# Exploring an antibody Fv against a CATRA-associated small protein

The target is a CATRA-Associated Small Protein domain-containing protein from Micromonosporaceae.

Target sequence: MDLPGSWDYETVQDAVDVLQDLVLWEMSTQRWEHVAAILGRIDAALGARDADELRQAVAELEISGPVRILRIGGKTVTGVPQPVLDLRNTLVHKLTPERRNAPEDDRGRQQPR

Starting Fv, numbered sequentially along each chain: VH: QVQLVQSGAEVKKPGSSVKVSCKASGGSLSRRPLSWVRQAPGQGLEWMGWILILIGKTNYAQKFQGRVIITADESSNTAYMELNSLKSEDTAVYYCAKYEKSRSRIFPGRPSYFLAIWGQGTMVTVSS VL: DIVLTQTPLSLPVSLGDQASISCRSSQSLLDIQGINNLHWYLQKPGQSPKLLIYKNSNRASGVPDRFSGSGSGTDFTLKISRVEAEDLGVYFCSQEDDDFQETFGAGTKLELK

Modelled complex:
Amino acid sequence: MDLPGSWDYETVQDAVDVLQDLVLWEMSTQRWEHVAAILGRIDAALGARDADELRQAVAELEISGPVRILRIGGKTVTGVPQPVLDLRNTLVHKLTPERRNAPEDDRGRQQPR
Amino acid sequence: QVQLVQSGAEVKKPGSSVKVSCKASGGSLSRRPLSWVRQAPGQGLEWMGWILILIGKTNYAQKFQGRVIITADESSNTAYMELNSLKSEDTAVYYCAKYEKSRSRIFPGRPSYFLAIWGQGTMVTVSS
Amino acid sequence: DIVLTQTPLSLPVSLGDQASISCRSSQSLLDIQGINNLHWYLQKPGQSPKLLIYKNSNRASGVPDRFSGSGSGTDFTLKISRVEAEDLGVYFCSQEDDDFQETFGAGTKLELK
Repeated sequence: MDLPGSWDYETVQDAVDVLQDLVLWEMSTQRWEHVAAILGRIDAALGARDADELRQAVAELEISGPVRILRIGGKTVTGVPQPVLDLRNTLVHKLTPERRNAPEDDRGRQQPR
Repeated sequence: QVQLVQSGAEVKKPGSSVKVSCKASGGSLSRRPLSWVRQAPGQGLEWMGWILILIGKTNYAQKFQGRVIITADESSNTAYMELNSLKSEDTAVYYCAKYEKSRSRIFPGRPSYFLAIWGQGTMVTVSS
Repeated sequence: DIVLTQTPLSLPVSLGDQASISCRSSQSLLDIQGINNLHWYLQKPGQSPKLLIYKNSNRASGVPDRFSGSGSGTDFTLKISRVEAEDLGVYFCSQEDDDFQETFGAGTKLELK
């Protein structure tokens, strides 16, 4: 039985880019709950090696964030909640093979980026 | 490298509907949103909505909610815009346009969308 | 809803003139990275609009360096240092908001005196 192929490079790059951006987002609790659900979908797609689901979830994440710094007269907004940040950090780790491939050694070795 | 080719001009009666097609070549429509924008004669540009084909998500301008339906057929790389209950004020050129996202080294990891690739336009005339 | 107000609506010029076109936004267009999310399009007679400048100051591919964008927040200017015949047409500014609603300015027609 064929396993899913390697990840689409563009999708992985898009995922890393938007995960790096989301630490800057300020949004309502409801929007953060939506983002958390999308991050869960990305994690599940990675575990299942489901390239199509990964592509879809990353596309949805890209359109889920705010585009401006501040909203005057807006709803209560917060920066990234800690549970979302924890999942985001896990996903960045899973998506950056240089870090997973960087050997740890005793003598000043190359660091993950 | 993506090119967008739209269906031909149409003449419609008030109260009817129109469905305009937008077919892409040289690349897939699926990964970035595709917008429909119209321009009445002698007037400016008016955004109608977009579709993100990969996930089937649409976003409509409030003015057109309930009258516009944007769809796509991923297998034919074609998007559609249907406008219902036509009025004479709907006489316009209708454009499809594909977004691109900034990926320059100056702006790493900051998606921003702008309408980089436009179809040739489809004239829709609504008259009795 | 964000409103973009362009001035002037018509700008008569002679070839070789400098031209300045203004776009004012009802709300700040500064993004979370400190970059202005405002774009400029040129529509030549009988043609589709074409992207001219993205994110206020970045020229699209093939756009000559006589075009420049400046401004920040709510006030933006497109400048043409030496108008050529191929520059005639209608210039539109545009933006997207956090609900991914797009708006265009009403346009500025650059035309010969």

Every structure and binding effect described here is computed, not measured.

## 1. VH L54N

VH Leu54, in CDR-H2, rests against the target's helical Arg55 and Gln56. What happens with polar asparagine in its place?

The mutation is computed to be strongly unfavorable. Asn54 only grazes those residues, and VH Leu52 loses contact with target Ile63. Leucine probably covers the hydrocarbon stems of Arg55 and Gln56 better than a small amide can.

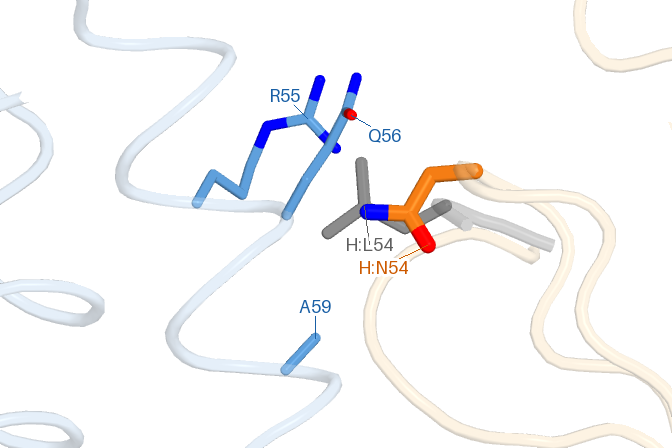
VH L54N beside target Arg55, Gln56 and Ala59, with the old side chain gray, the new one orange and target residues blue. Dashes in these pictures mark polar contacts in a single prediction; a bond that most other predictions lack is treated as absent in the text.

## 2. VH I55L

VH Ile55 packs against target Gln56 and Glu60. Does switching to its isomer, leucine, matter?

The swap is predicted to be harmless, but without a gain the incumbent stays. Leu55 keeps those contacts and adds target Ala59, while VH Lys57 trades target Ile63 for a salt bridge to Glu60. Either aliphatic shape appears to fit.

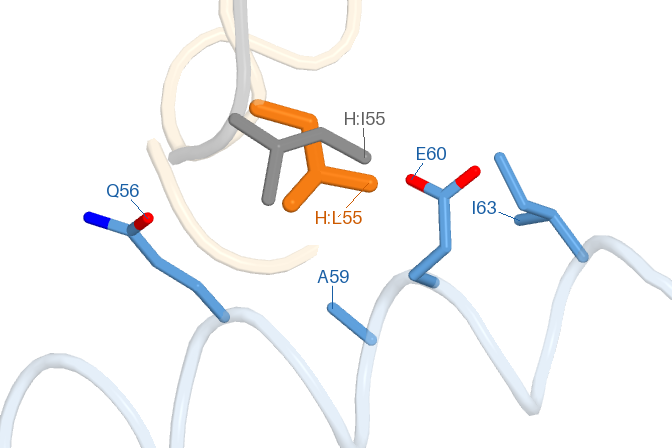
VH I55L with target Gln56, Ala59, Glu60 and Ile63.

## 3. VH K57L

VH Lys57 lies against target Ile63. How does leucine fare beside this hydrophobic residue?

It is predicted to be harmful. Leu57 hardly reaches Ile63. Lysine may suit the position for its length, and perhaps for its charge near target Glu60.

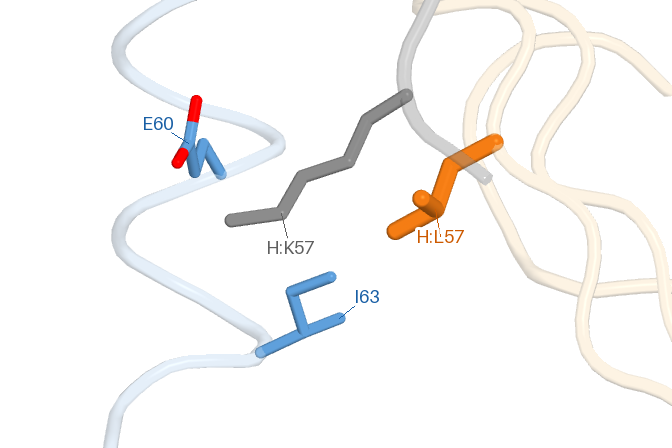
VH K57L with target Glu60 and Ile63.

## 4. VH R110K

In CDR-H3, VH Arg110 just brushes target Asp21. What changes with lysine, which keeps the charge?

The computed effect is neutral, so arginine stays. Lys110 packs along target Ile63, Gly65, Pro66 and Val67 and hydrogen-bonds to the Gly65 backbone. It also approaches target Arg31, and that repulsion may cancel the gains.

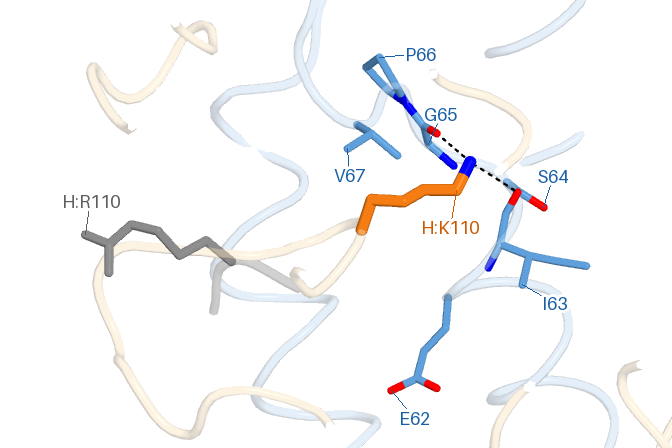
VH R110K with target Glu62 through Val67, the old binder overlaid on the new pose.

## 5. VL I32L

VL Ile32, in CDR-L1, lightly touches target Leu24, Trp25, Val67 and Arg68. Does leucine make a difference?

Predicted binding is about the same, and the incumbent holds. Leu32 settles against target Glu26 and Ile69, which suggests that this loose contact can shift at little cost.

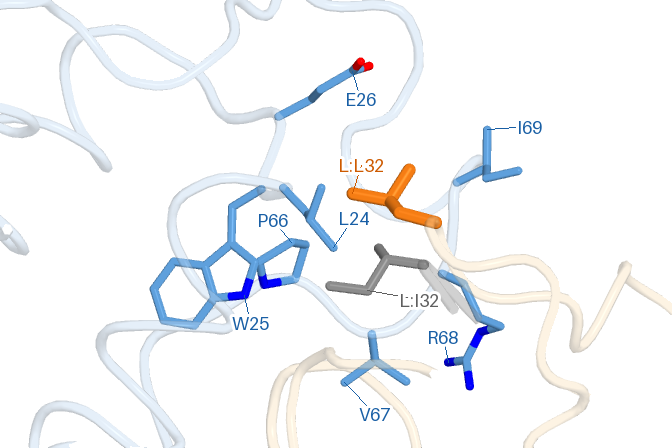
VL I32L with target Leu24 through Glu26 and Pro66 through Ile69.

## 6. VL F100S

VL Phe100, in CDR-L3, packs against target Ile63. What follows when the ring gives way to serine?

The mutation is predicted to be harmless, though it is not adopted. Ser100 makes no lasting target contact, while VH Arg110 picks up target Val67. Either the ring contributes little or the new contact compensates.

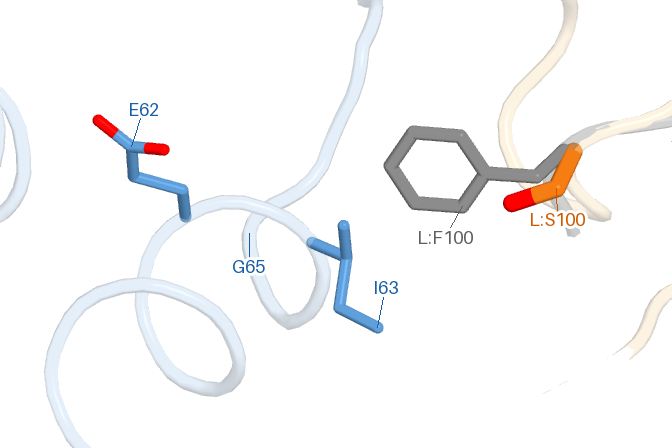
VL F100S with target Glu62, Ile63 and Gly65.

## 7. VL F100K

And if the same VL Phe100, resting on target Ile63, becomes a long, charged lysine?

This candidate is computed to be level with the incumbent, which stays. Lys100 lies against target Val67, and VH Leu52 slips off Ile63. With both serine and lysine tolerated, the position seems undemanding.

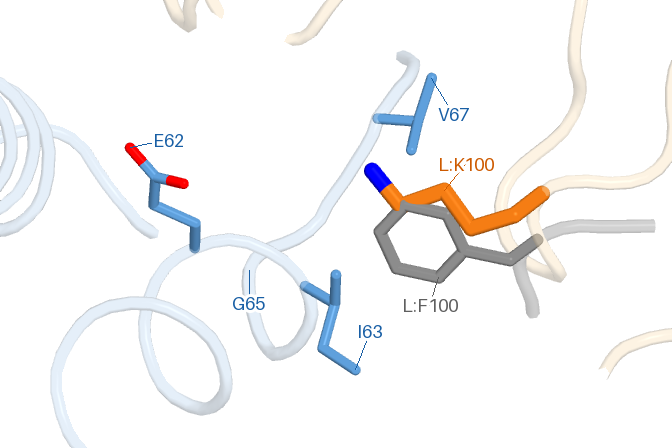
VL F100K with target Glu62, Ile63, Gly65 and Val67.

## 8. VH I55F

VH Ile55 sits against target Gln56 and Glu60. How does an aromatic ring fare there?

Phenylalanine is predicted to be very harmful. The candidate has no reliable modelled pose, so its contacts cannot be interpreted. Since leucine is tolerated, the ring's bulk or rigid shape is a plausible cause.

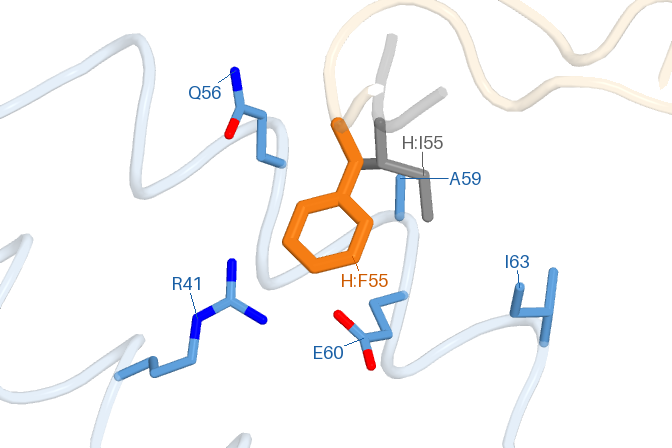
VH I55F with target Arg41, Gln56, Ala59, Glu60 and Ile63.

## 9. VL E96L

VL Glu96, in CDR-L3, makes a backbone hydrogen bond with target Arg68. What comes of replacing the acid with leucine?

The change is computed to be favorable, and this candidate becomes the incumbent. Leu96 packs against Val67 in the target's loop. VH Pro33 and Trp50 now meet target Ile63, and VH Arg110 hydrogen-bonds to the Val67 backbone, although VH Tyr113 loses its bond to target Glu62. Removing a charge beside a nonpolar patch may let both chains settle closer.

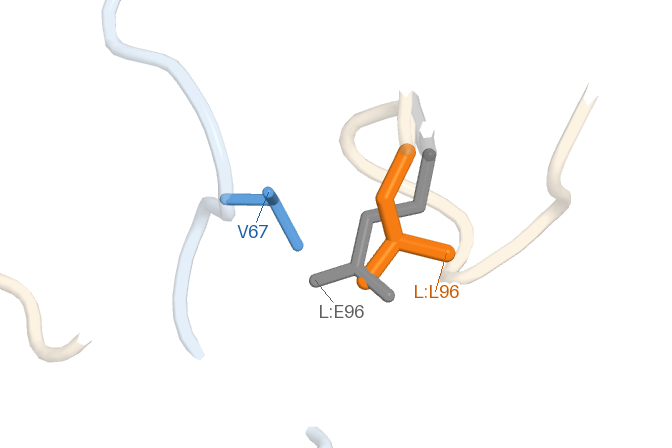
VL E96L with target Val67.

## 10. VH L54R

In the new incumbent, VH Leu54 still covers target Arg55 and Gln56. What does arginine do there?

Its effect is computed to be unfavorable. Arg54 keeps the packing but brings positive charge next to Arg55. VH Tyr113 regains target Glu62, yet salt bridges disappear from VH Arg32 to target Asp14 and from VH Lys101 to Asp14 and Asp17. Repulsion may shift the binder, and like the asparagine result, this suggests a preference for a nonpolar side chain.

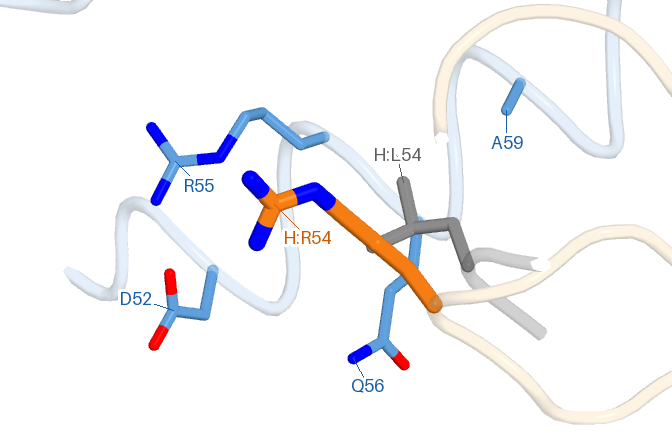
VH L54R with target Asp52, Arg55, Gln56 and Ala59.

## 11. VL Q33E

VL Gln33, in CDR-L1, only skims target Leu24. Does charged glutamate, similar in shape, change anything?

The mutation is predicted to be harmful. Glu33 touches Leu24 just as lightly, and VL Asp31 loses its packing on target Ile69. The contacts explain little, though an added charge near nonpolar residues could be costly.

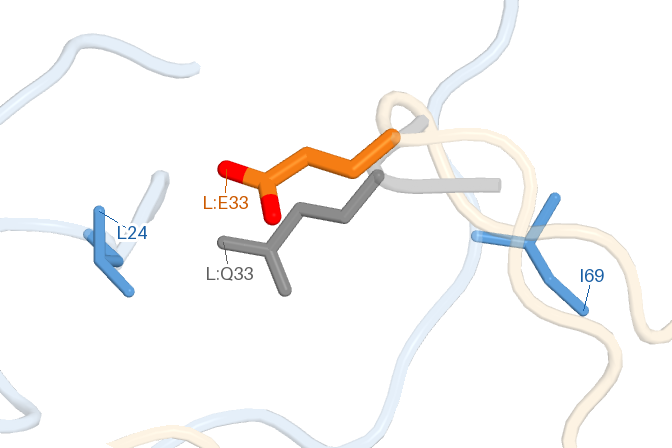
VL Q33E with target Leu24 and Ile69.

## 12. VH R32Y

VH Arg32, in CDR-H1, forms salt bridges with the target's helical Asp14 and Glu62. How does tyrosine compare?

It is computed to be unfavorable. Tyr32 packs on Glu62 but cannot form those bridges, and VH Lys101 also loses Asp14. New interactions, including a salt bridge from VH Glu74 to target Arg55, apparently fall short. This acidic patch seems to call for positive charge.

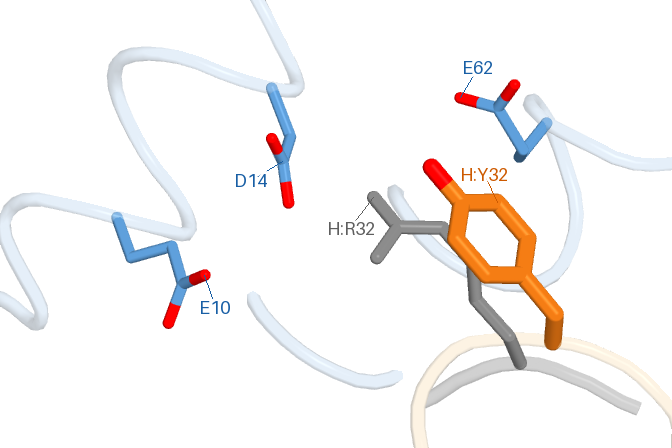
VH R32Y with target Glu10, Asp14 and Glu62.

## 13. VL S28N

VL Ser28, in CDR-L1, has only faint contact with target Arg68 and Leu70. What is the effect of asparagine?

Little changes in predicted binding, so serine remains. Asn28 makes a backbone hydrogen bond with Arg68, while VH Lys101 loses its bridges to target Asp14 and Asp17 and VH Arg110 leaves target Val67. The contacts do not show why the result is even.

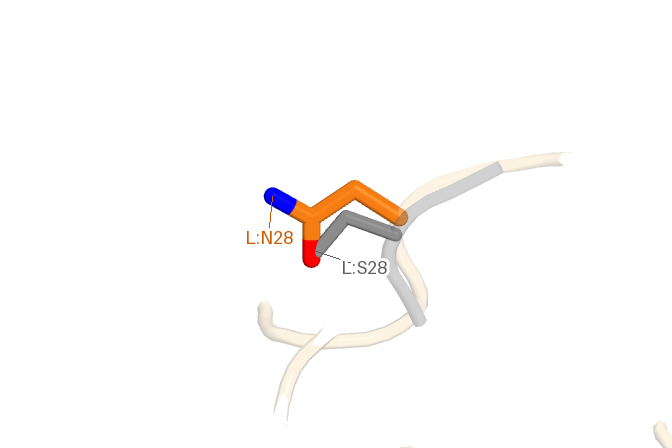
VL S28N with the old binder overlaid on the new pose and no target residue near enough to draw.

## 14. VH P111T

VH Pro111, in CDR-H3, scarcely touches the target's helical Asp21. What happens with threonine?

The mutation is predicted to be helpful and joins VL E96L in the incumbent. Thr111 hydrogen-bonds to Asp21, and VH Arg103 packs on target Asp17 while bonding to its backbone and to Gln20. Meanwhile, VH Arg110 loses its bond to target Val67, and VL Asp31 and Ile32 leave target Ile69. The gain plausibly comes from a donor that proline lacks, perhaps aided by a freer loop backbone.

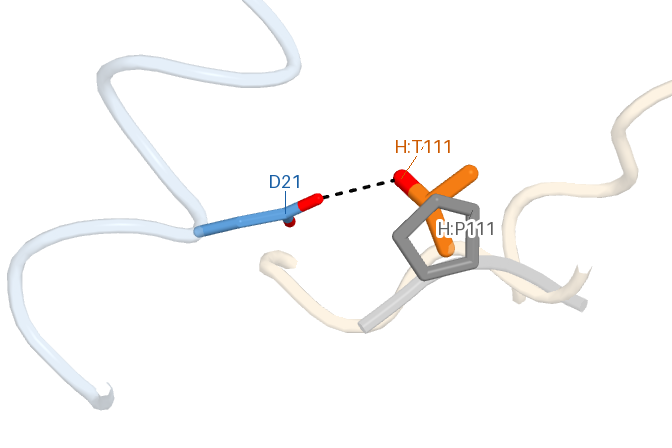
VH P111T with target Asp21.

## 15. VH S112T

Neighboring VH Ser112 has no persistent contact with the target. Does threonine's extra methyl group matter?

The effect is computed to be neutral, and the incumbent stays. Thr112 likewise makes no stable target contact, which probably explains the indifference.

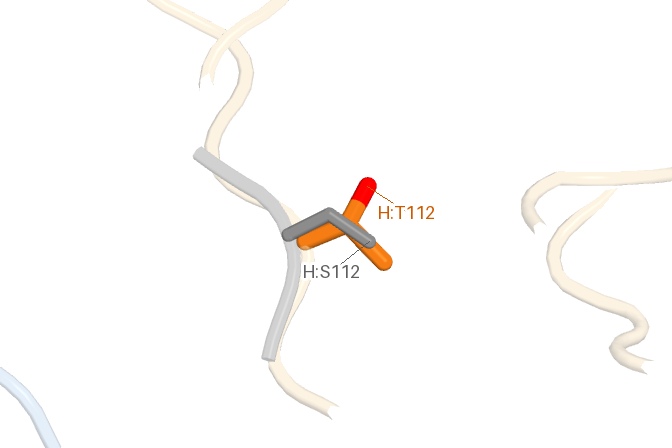
VH S112T, with no target residue near enough to draw.

## What the predictions favor

The best design carries VL E96L and VH P111T. It is predicted to bind better than the starting Fv, with moderate confidence in the modelled interface.

Final sequence: VH: QVQLVQSGAEVKKPGSSVKVSCKASGGSLSRRPLSWVRQAPGQGLEWMGWILILIGKTNYAQKFQGRVIITADESSNTAYMELNSLKSEDTAVYYCAKYEKSRSRIFPGRTSYFLAIWGQGTMVTVSS VL: DIVLTQTPLSLPVSLGDQASISCRSSQSLLDIQGINNLHWYLQKPGQSPKLLIYKNSNRASGVPDRFSGSGSGTDFTLKISRVEAEDLGVYFCSQLDDDFQETFGAGTKLELK

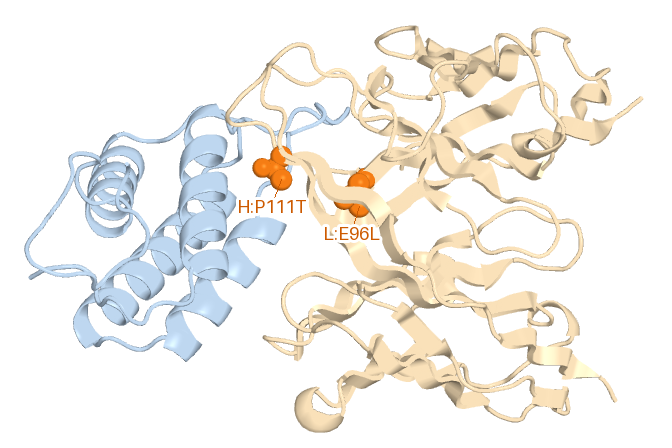
The final complex, with the target pale blue, the binder pale orange and the side chains that differ from the start as orange spheres.

The predictions favor positive charges and hydrogen-bond donors facing the target's acidic surface. VH Arg31 pairs with target Asp8 and Glu10, while VH Arg32, Lys101 and Arg103 together engage Asp14, Asp17, Asp21 and Glu62. VH Thr111 adds a hydrogen bond to Asp21. Among the charged residues here, only Arg32 is tested directly. Opposite the target's basic residues the charges reverse: VL Asp98 pairs with target Arg31, Arg68 and Arg71, and VL Asp99 with target Arg31, though neither is varied.

Along the target helix from Arg55 to Ile63, the models favor moderately sized aliphatic side chains, with leucine at VH 54 and isoleucine or leucine at VH 55. VH Pro33, Trp50, Leu52 and Lys57 gather around Ile63. Leucine is preferred to glutamate at VL 96, although its own contact with target Val67 does not persist in the final model. VL 28, 32 and 100 and VH 110 and 112 tolerate the replacements tried.

The predictions argue against asparagine or arginine at VH 54, phenylalanine at VH 55, leucine at VH 57, glutamate at VL 33, and exchanging the charge of VH Arg32 for tyrosine's ring.